Client: The target is the GOLD domain of endosomal protein P24B from Saccharomyces cerevisiae: RRCFFEDLSKGDELSISFQFGDRNPQSSSQLTGDFIIYGPERHEVLKTVRDTSHGEITLSAPYKGHFQYCFLNENTGIETKDVTFNIHG

My starting binder is an antibody Fv, with heavy (HC) and light (LC) chains each numbered sequentially: VH: QVQLVQSGAEVKKPGASVKVSCKASGYNFAGYFMHWVRQAPGQGLEWMGYILAKDNDTKYNEKFKGKATMTSDTSASTAYMELSSLRSDDTAVYYCARDLGYPFIFGYWGQGTTVTVSS VL: DIVMTQSPSTLSASVGDRVTITCKASQSIDDDLAWYQQKPGKAPKLLISDATSLQSGVPSRFSGSGSGTEFTLTISSLQPDDFATYFCQQDEDSIPTFGQGTKLEIK

The predicted pose of the binder on its target:
């Protein structure tokens, strides 16, 4: 599980592009996982994406605060787990 | 003062269905995952899945797909779990639980609903 | 799934004893481990999150340690209220799993 924080103002656009898994050519399996965005103070789930290897999410911050987003890997092997993401806000 | 209050104990025959309810109070029901956890007699705990009421998003433990159906009624702040085609090994205590905003750390629990399946 | 294995299955101890319960994960879960206490006929109660973080209202005699694959719950001076069953639970991946439990009994 990997979680990150971002300070946003109300109306700021949070754009996240992400990809699970190792691009290691020795592995033929693509890792999948879940992605969750929480509002400030970890009190509200804003968005979920499940059972995916990659995704693009755009969210307008509904209020000011310290937002958290977490990547949870579905762990079915010995694959190295990475996430690559871009944030635009 | 988060509170989760579950429906009462049920006694069912094999092949029947049961619907357990979990009424939430003290927080914004729609904005948090509601999880279901099973405990068979003398056994440990098994996570069954969750529902997020705002999106009707559900995730099931593969073991319980086709057995459990999770729904919610946001206007009543109530989550439901229905178990179908009951068998004797479905006898257990079923808990609802809310996480703490960390994925799958269960800080609030209902009192449990005992479901007994017997001939 | 990540398998959580607890030891011992049953532990007998006296009031005032220092007790330690171990939980092993089948693969690394970093520090993504929770401990719960459960008394008969009651729901589990969260004691510790993130391997070491004591929940509000939990007595300071409870502590957690470990990272990676091996974790411990320690009760520094056992009290009558502490006789219960204890579970570990991982929250590293999208499918949470629990240890089978450790029953702590009065000697």
């Amino acid at each position: 599980r990997r979680c990150f924080f971002e300070d946003l103002s109300k109306g700021d656009e949070l754009s996240i592009s992400f990809q699970f898994g190792d691009r290691n050519p020795q592995s033929s399996s693509q890792l999948t996982g879940d992605f969750i965005i929480y509002g400030p103070e970890r009190h509200e789930v804003l968005k979920t994406v499940r059972d995916t290897s990659h995704g693009e999410i755009t969210l307008s911050a509904p209020y000011k605060g310290h937002f958290q987003y977490c990547f949870l890997n579905e762990n079915t092997g010995i694959e190295t787990k990475d996430v690559t993401f871009n944030i635009h806000g | 003062q988060v509170q989760l209050v579950q429906s009462g104990a049920e006694v069912k025959k094999p092949g029947a269905s049961v619907k357990v309810s979990c009424k939430a109070s003290g927080y914004n029901f729609a904005g948090y995952f509601m999880h279901w956890v099973r405990q068979a007699p003398g056994q440990g705990l098994e996570w069954m899945g969750y529902i997020l009421a705002k999106d009707n998003d559900t995730k099931y433990n593969e073991k319980f797909k086709g057995k459990a159906t999770m729904t919610s009624d946001t206007s009543a702040s109530t989550a439901y779990m229905e178990l179908s085609s009951l068998r004797s090994d479905d006898t257990a205590v079923y808990y609802c639980a809310r996480d703490l905003g960390y994925p799958f750390i269960f800080g609030y629990w209902g009192q449990g609903t005992t479901v007994t399946v017997s001939s | 799934d990540i398998v959580m294995t607890q030891s011992p299955s049953t532990l007998s101890a006296s009031v005032g004893d220092r007790v330690t319960i171990t939980c092993k994960a089948s693969q690394s879960i970093d520090d993504d481990l929770a401990w719960y206490q459960q008394k008969p006929g009651k729901a589990p109660k969260l004691l510790i999150s993130d391997a070491t973080s004591l929940q509000s209202g939990v007595p300071s005699r409870f502590s957690g340690s470990g990272s990676g694959t091996e974790f411990t719950l320690t009760i520094s001076s056992l009290q009558p209220d502490d006789f219960a069953t204890y579970f570990c639970q991982q929250d590293e991946d999208s499918i949470p799993t629990f240890g089978q439990g450790t029953k702590l009994e009065i000697k």

Where is the site?

Consultant: Mostly on strands, where the target's I36, Y38, V45 and L72 offer packing alongside charged D34, E44 and R50, with R1 in a loop. Every structure and outcome here is predicted, and none is measured.

Client: What is the expected binding outcome of HC Y102L?

Consultant: Likely impaired relative to the reference, our best design so far. In CDR-H3, tyrosine only grazes the target. Leucine settles against target R1, Y38, C70 and L72, but HC P103 loses the latter three, apparently a poor exchange in this setting.

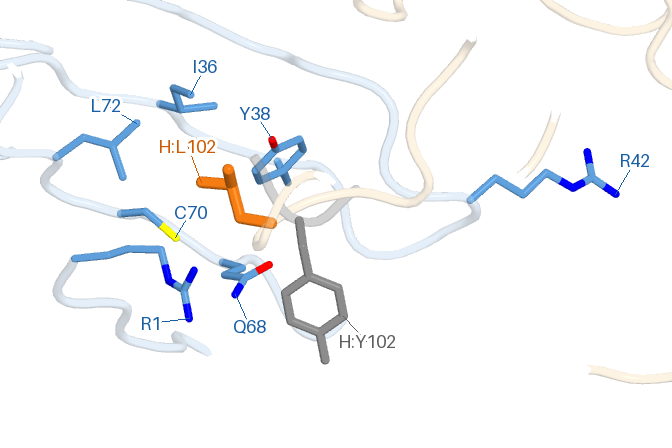
HC Y102L, with the old side chain gray, the new orange, and target residues including R1, Y38 and L72 blue. Each close-up shows one of several predicted models, with close polar atoms joined by dashes; the text counts only contacts that most of the models share.

Client: Which way does affinity move with HC Y102Q and P103V?

Consultant: It is predicted to stay put. Proline rests against target R1, I36, Y38, C70 and L72, whereas valine keeps only R1. Glutamine may compensate by hydrogen-bonding to target H43 and Q68.

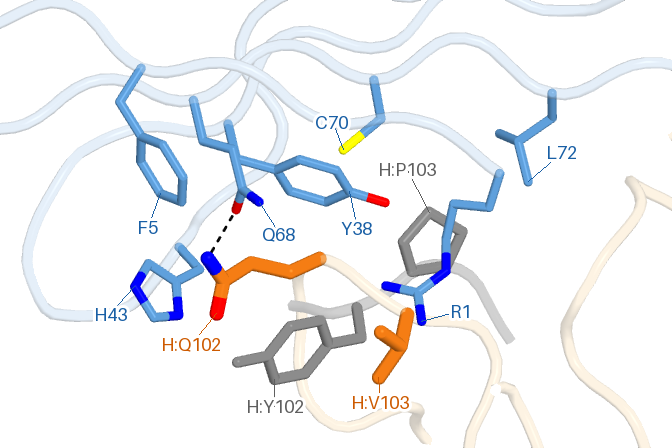
HC Y102Q and P103V near target R1, Y38, H43 and Q68.

Client: What would you anticipate from LC D32A?

Consultant: A decline in predicted binding. This CDR-L1 aspartate forms a salt bridge with target R1, while alanine makes no lasting contact. Removing negative charge beside the arginine probably explains it.

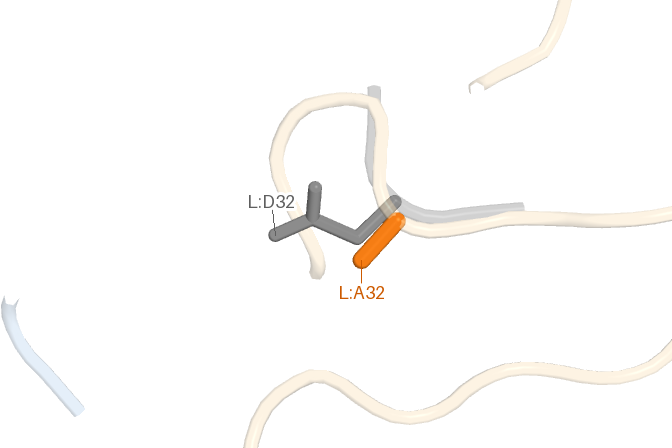
LC D32A, with the old binder overlaid on the new pose.

Client: Does LC Q27L raise, lower or preserve binding?

Consultant: Lowers it, in the model. The CDR-L1 glutamine skims target N75 and G77, and leucine leans on T76. HC P103 also loses packing, but the contacts give no clear cause.

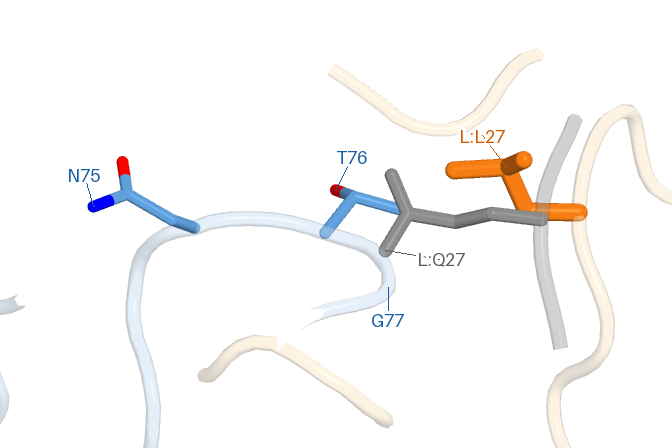
LC Q27L beside target N75, T76 and G77.

Client: What's the verdict on HC P103T with LC E92Y and D93S?

Consultant: Indifferent: no real change is predicted. Threonine surrenders proline's broad packing. In CDR-L3, tyrosine keeps one of glutamate's two hydrogen bonds to the target's R1 backbone, and serine gains one to N75. LC D32 loses its salt bridge, though new bonds from HC Y102 to target R1 and H43 may offset the losses.

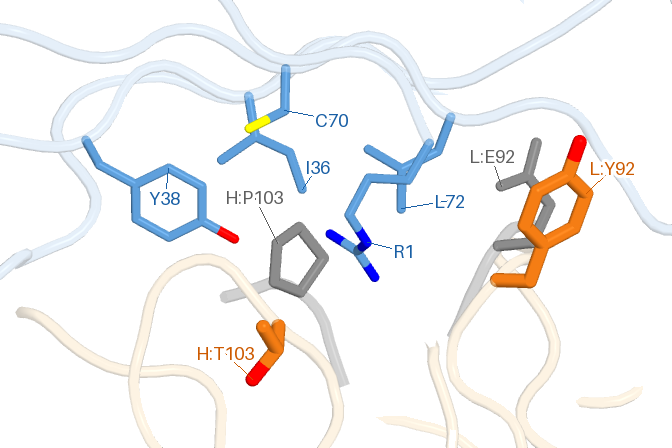
HC P103T and LC E92Y near target R1, Y38 and L72.

Client: After HC K54L, HC G101H and LC E92Y, how well does it bind?

Consultant: Far less well, by prediction. The variant removes CDR-H2's salt bridge to target E44, adds bulk near target Y38 and alters a partner of target R1. It cannot be placed reliably, so its contacts are unknown and no single substitution takes the blame.

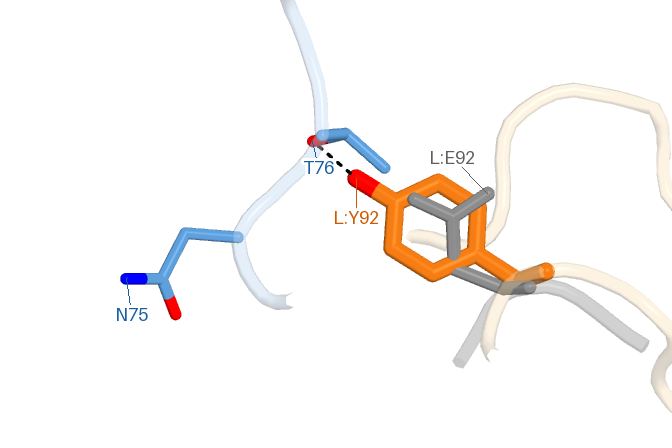
LC E92Y near target N75 and T76, with the old binder overlaid on the new pose.

Client: How is HC G31R expected to compare?

Consultant: Likely comparable to the reference. This CDR-H1 position keeps its backbone hydrogen bond to target V45 and adds a salt bridge with E44, perhaps too little to repay immobilizing a long side chain.

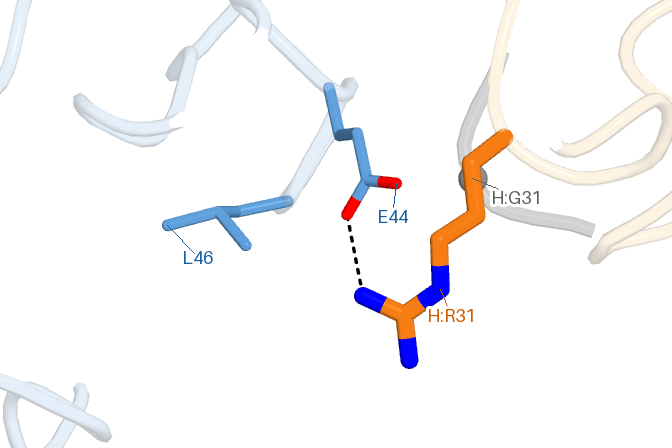
HC G31R beside target E44 and L46.

Client: Where does affinity go with HC G31Y, HC T58W and LC I95H?

Consultant: Nowhere, as modelled. Tyrosine lies against target E44 and retains the V45 backbone bond. Tryptophan loses threonine's backbone bond to target R50, and histidine loses a glancing contact with E74. Gains and losses may cancel.

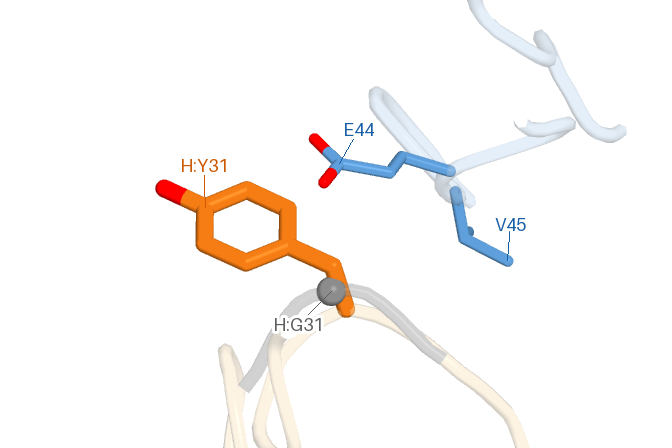
HC G31Y beside target E44 and V45.

Client: What would you anticipate from HC Y32L and P103V?

Consultant: Essentially no predicted change. Leucine loosens tyrosine's packing against target H43 and E44, valine sheds proline's contacts, and LC D32 and D50 lose their bridges to target R1. New backbone bonds from HC L100 and Y102 may make up the difference.

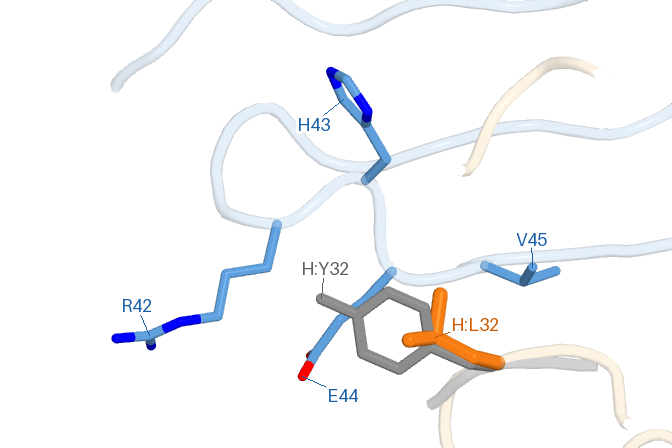
HC Y32L near target R42, H43, E44 and V45.

Client: Does HC P103T alone raise, lower or preserve binding?

Consultant: It is predicted to preserve it. Threonine only brushes the patch proline covers, but HC Y102 gains a backbone bond to target R1 and packing against Y38. These neighbors seem able to share the work.

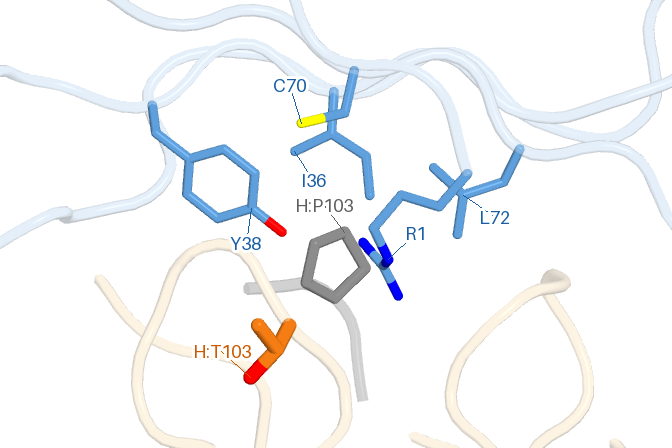
HC P103T facing target R1, I36, Y38, C70 and L72.

Client: What's the verdict on HC K59V with LC Q27N and E92L?

Consultant: Unfavorable: weaker predicted binding, so the starting design remains the reference. Valine still touches target R50 but loses lysine's salt bridges to D34 and D51. Leucine drops the hydrogen bonds to target R1, and asparagine makes no stable contact. Either polar loss could be responsible.

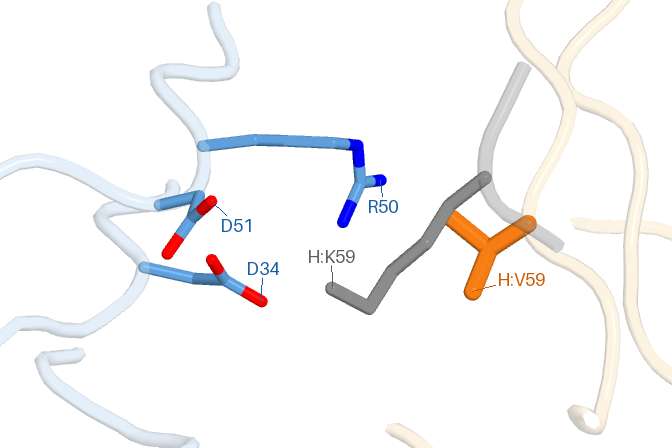
HC K59V near target D34, R50 and D51.

Client: After HC Y102L with LC E92D, how well does it bind?

Consultant: Better, by prediction, and this variant becomes the reference. The shorter aspartate loses packing against target R1 but keeps both backbone-directed bonds. Leucine only skims target Y38 and Q68, while HC P103 retains its packing and adds a backbone bond to R1. Since Y102L alone fares worse, E92D appears to help, at least alongside leucine.

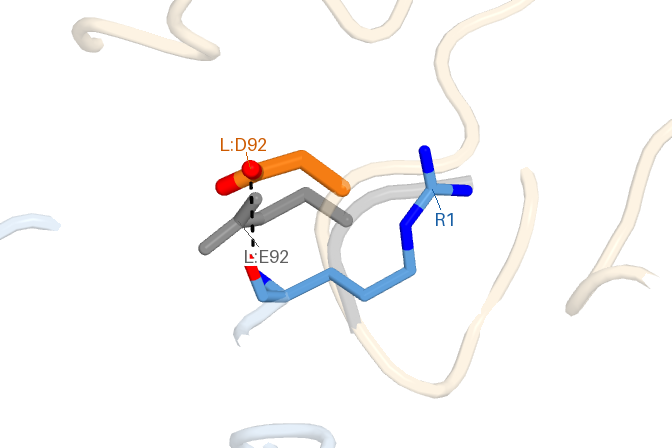
LC E92D beside target R1.

Client: What is expected of HC P103T on this background?

Consultant: Likely improved, and it is carried forward. Proline's packing goes again, but HC L102 takes over the backbone bond to target R1 and nestles against Y38, H43 and Q68. Threonine may let the loop rearrange in a way that pays off with the two preceding substitutions present.

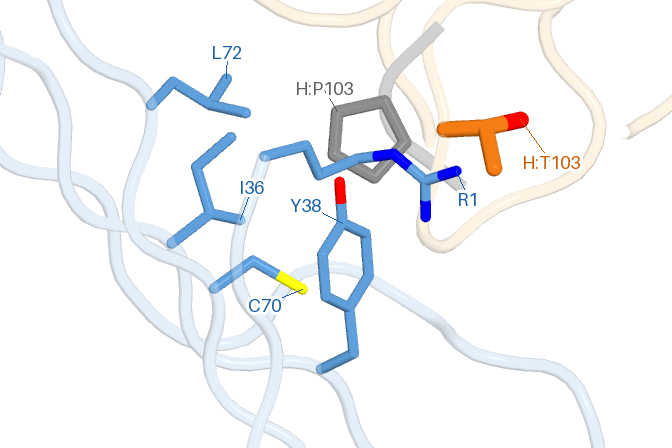
HC P103T near target R1, I36, Y38, C70 and L72.

Client: Which way does affinity move with HC N56D, HC L102Y and LC D92E?

Consultant: Sharply downward, in the prediction. Tyrosine hydrogen-bonds to target H43 and Q68 but loses leucine's backbone bond to R1. The longer glutamate approaches target E79, suggesting repulsion. HC position 56 has no firm contact either way, although its added charge could contribute.

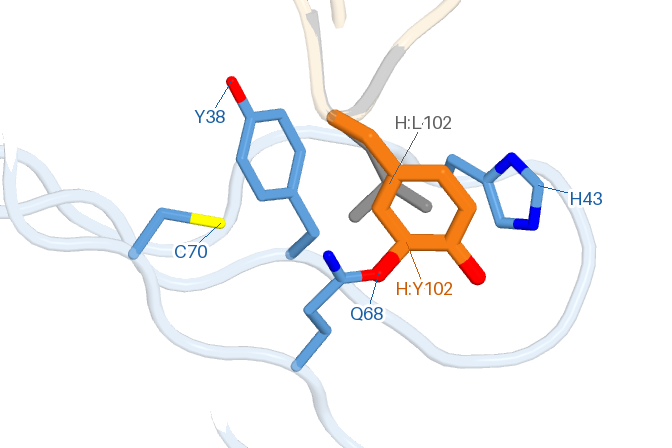
HC L102Y near target Y38, H43, Q68 and C70.

Client: What would you anticipate from HC Y32T and K54M?

Consultant: A decline in computed binding. Threonine loses tyrosine's bond to the target's R42 backbone and its packing against E44. Methionine trades lysine's bond to the target's V45 backbone for contact with V45 and L46. That packing seems insufficient to cover the losses.

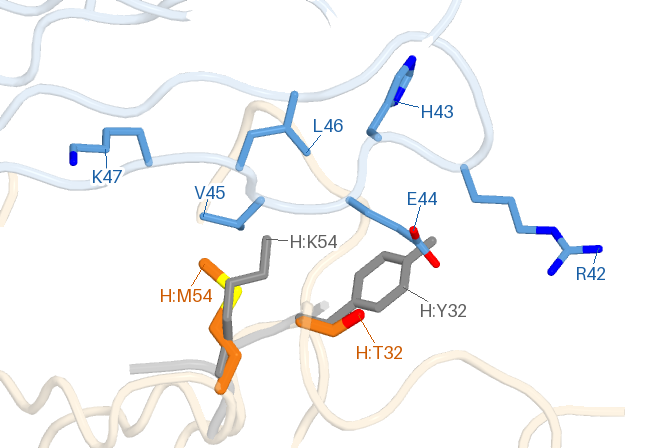
HC K54M and Y32T along target R42 to K47.

Client: Does HC D55N with LC D93S and P96L raise, lower or preserve binding?

Consultant: Raises it, as modelled, making this the reference. Serine hydrogen-bonds to the target's N73 backbone, where aspartate only hovers nearby. Asparagine gains a faint contact with target T48, and LC position 96 stays unengaged. The new bond or two fewer negative charges may help, but no substitution is isolated.

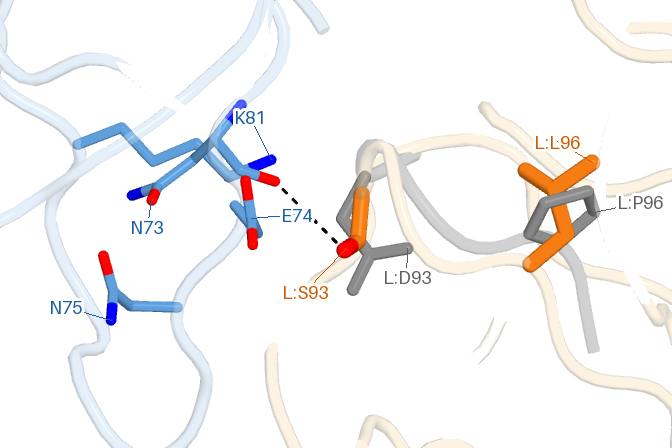
LC D93S and P96L near target N73, E74 and N75.

Client: Which design is best overall?

Consultant: The one carrying HC D55N, Y102L and P103T with LC E92D, D93S and P96L. Its predicted binding is far better than the starting design's, with moderate confidence in the interface: VH: QVQLVQSGAEVKKPGASVKVSCKASGYNFAGYFMHWVRQAPGQGLEWMGYILAKNNDTKYNEKFKGKATMTSDTSASTAYMELSSLRSDDTAVYYCARDLGLTFIFGYWGQGTTVTVSS VL: DIVMTQSPSTLSASVGDRVTITCKASQSIDDDLAWYQQKPGKAPKLLISDATSLQSGVPSRFSGSGSGTEFTLTISSLQPDDFATYFCQQDDSSILTFGQGTKLEIK

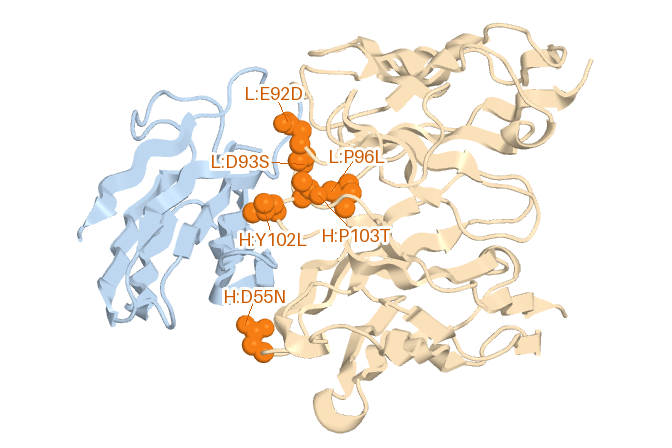
The final complex, with the target pale blue, the binder pale orange and the changed side chains as orange spheres.

Client: What does this target want from a binder?

Consultant: The predictions favor acidic LC D32, D50 and D91 around target R1, with a short acid at LC 92 bonding to its backbone. In that setting they favor leucine at HC 102 against target Y38, and threonine at HC 103. A small polar residue at LC 93 may also help.

Aromatic HC F33 and F104 cover the hydrophobic patch around target I36, and HC D57 pairs with target R50, though no variant tests them. The predictions also favor keeping tyrosine at HC 32 and lysine at HC 54 for backbone-directed hydrogen bonds, and lysine at HC 59 for target D34 and D51.

They argue against alanine at LC 32, leucine at LC 27 and HC Y102L on its own. Hydrophobic replacements for those two lysines also look unfavorable, although that evidence comes only from combined substitutions.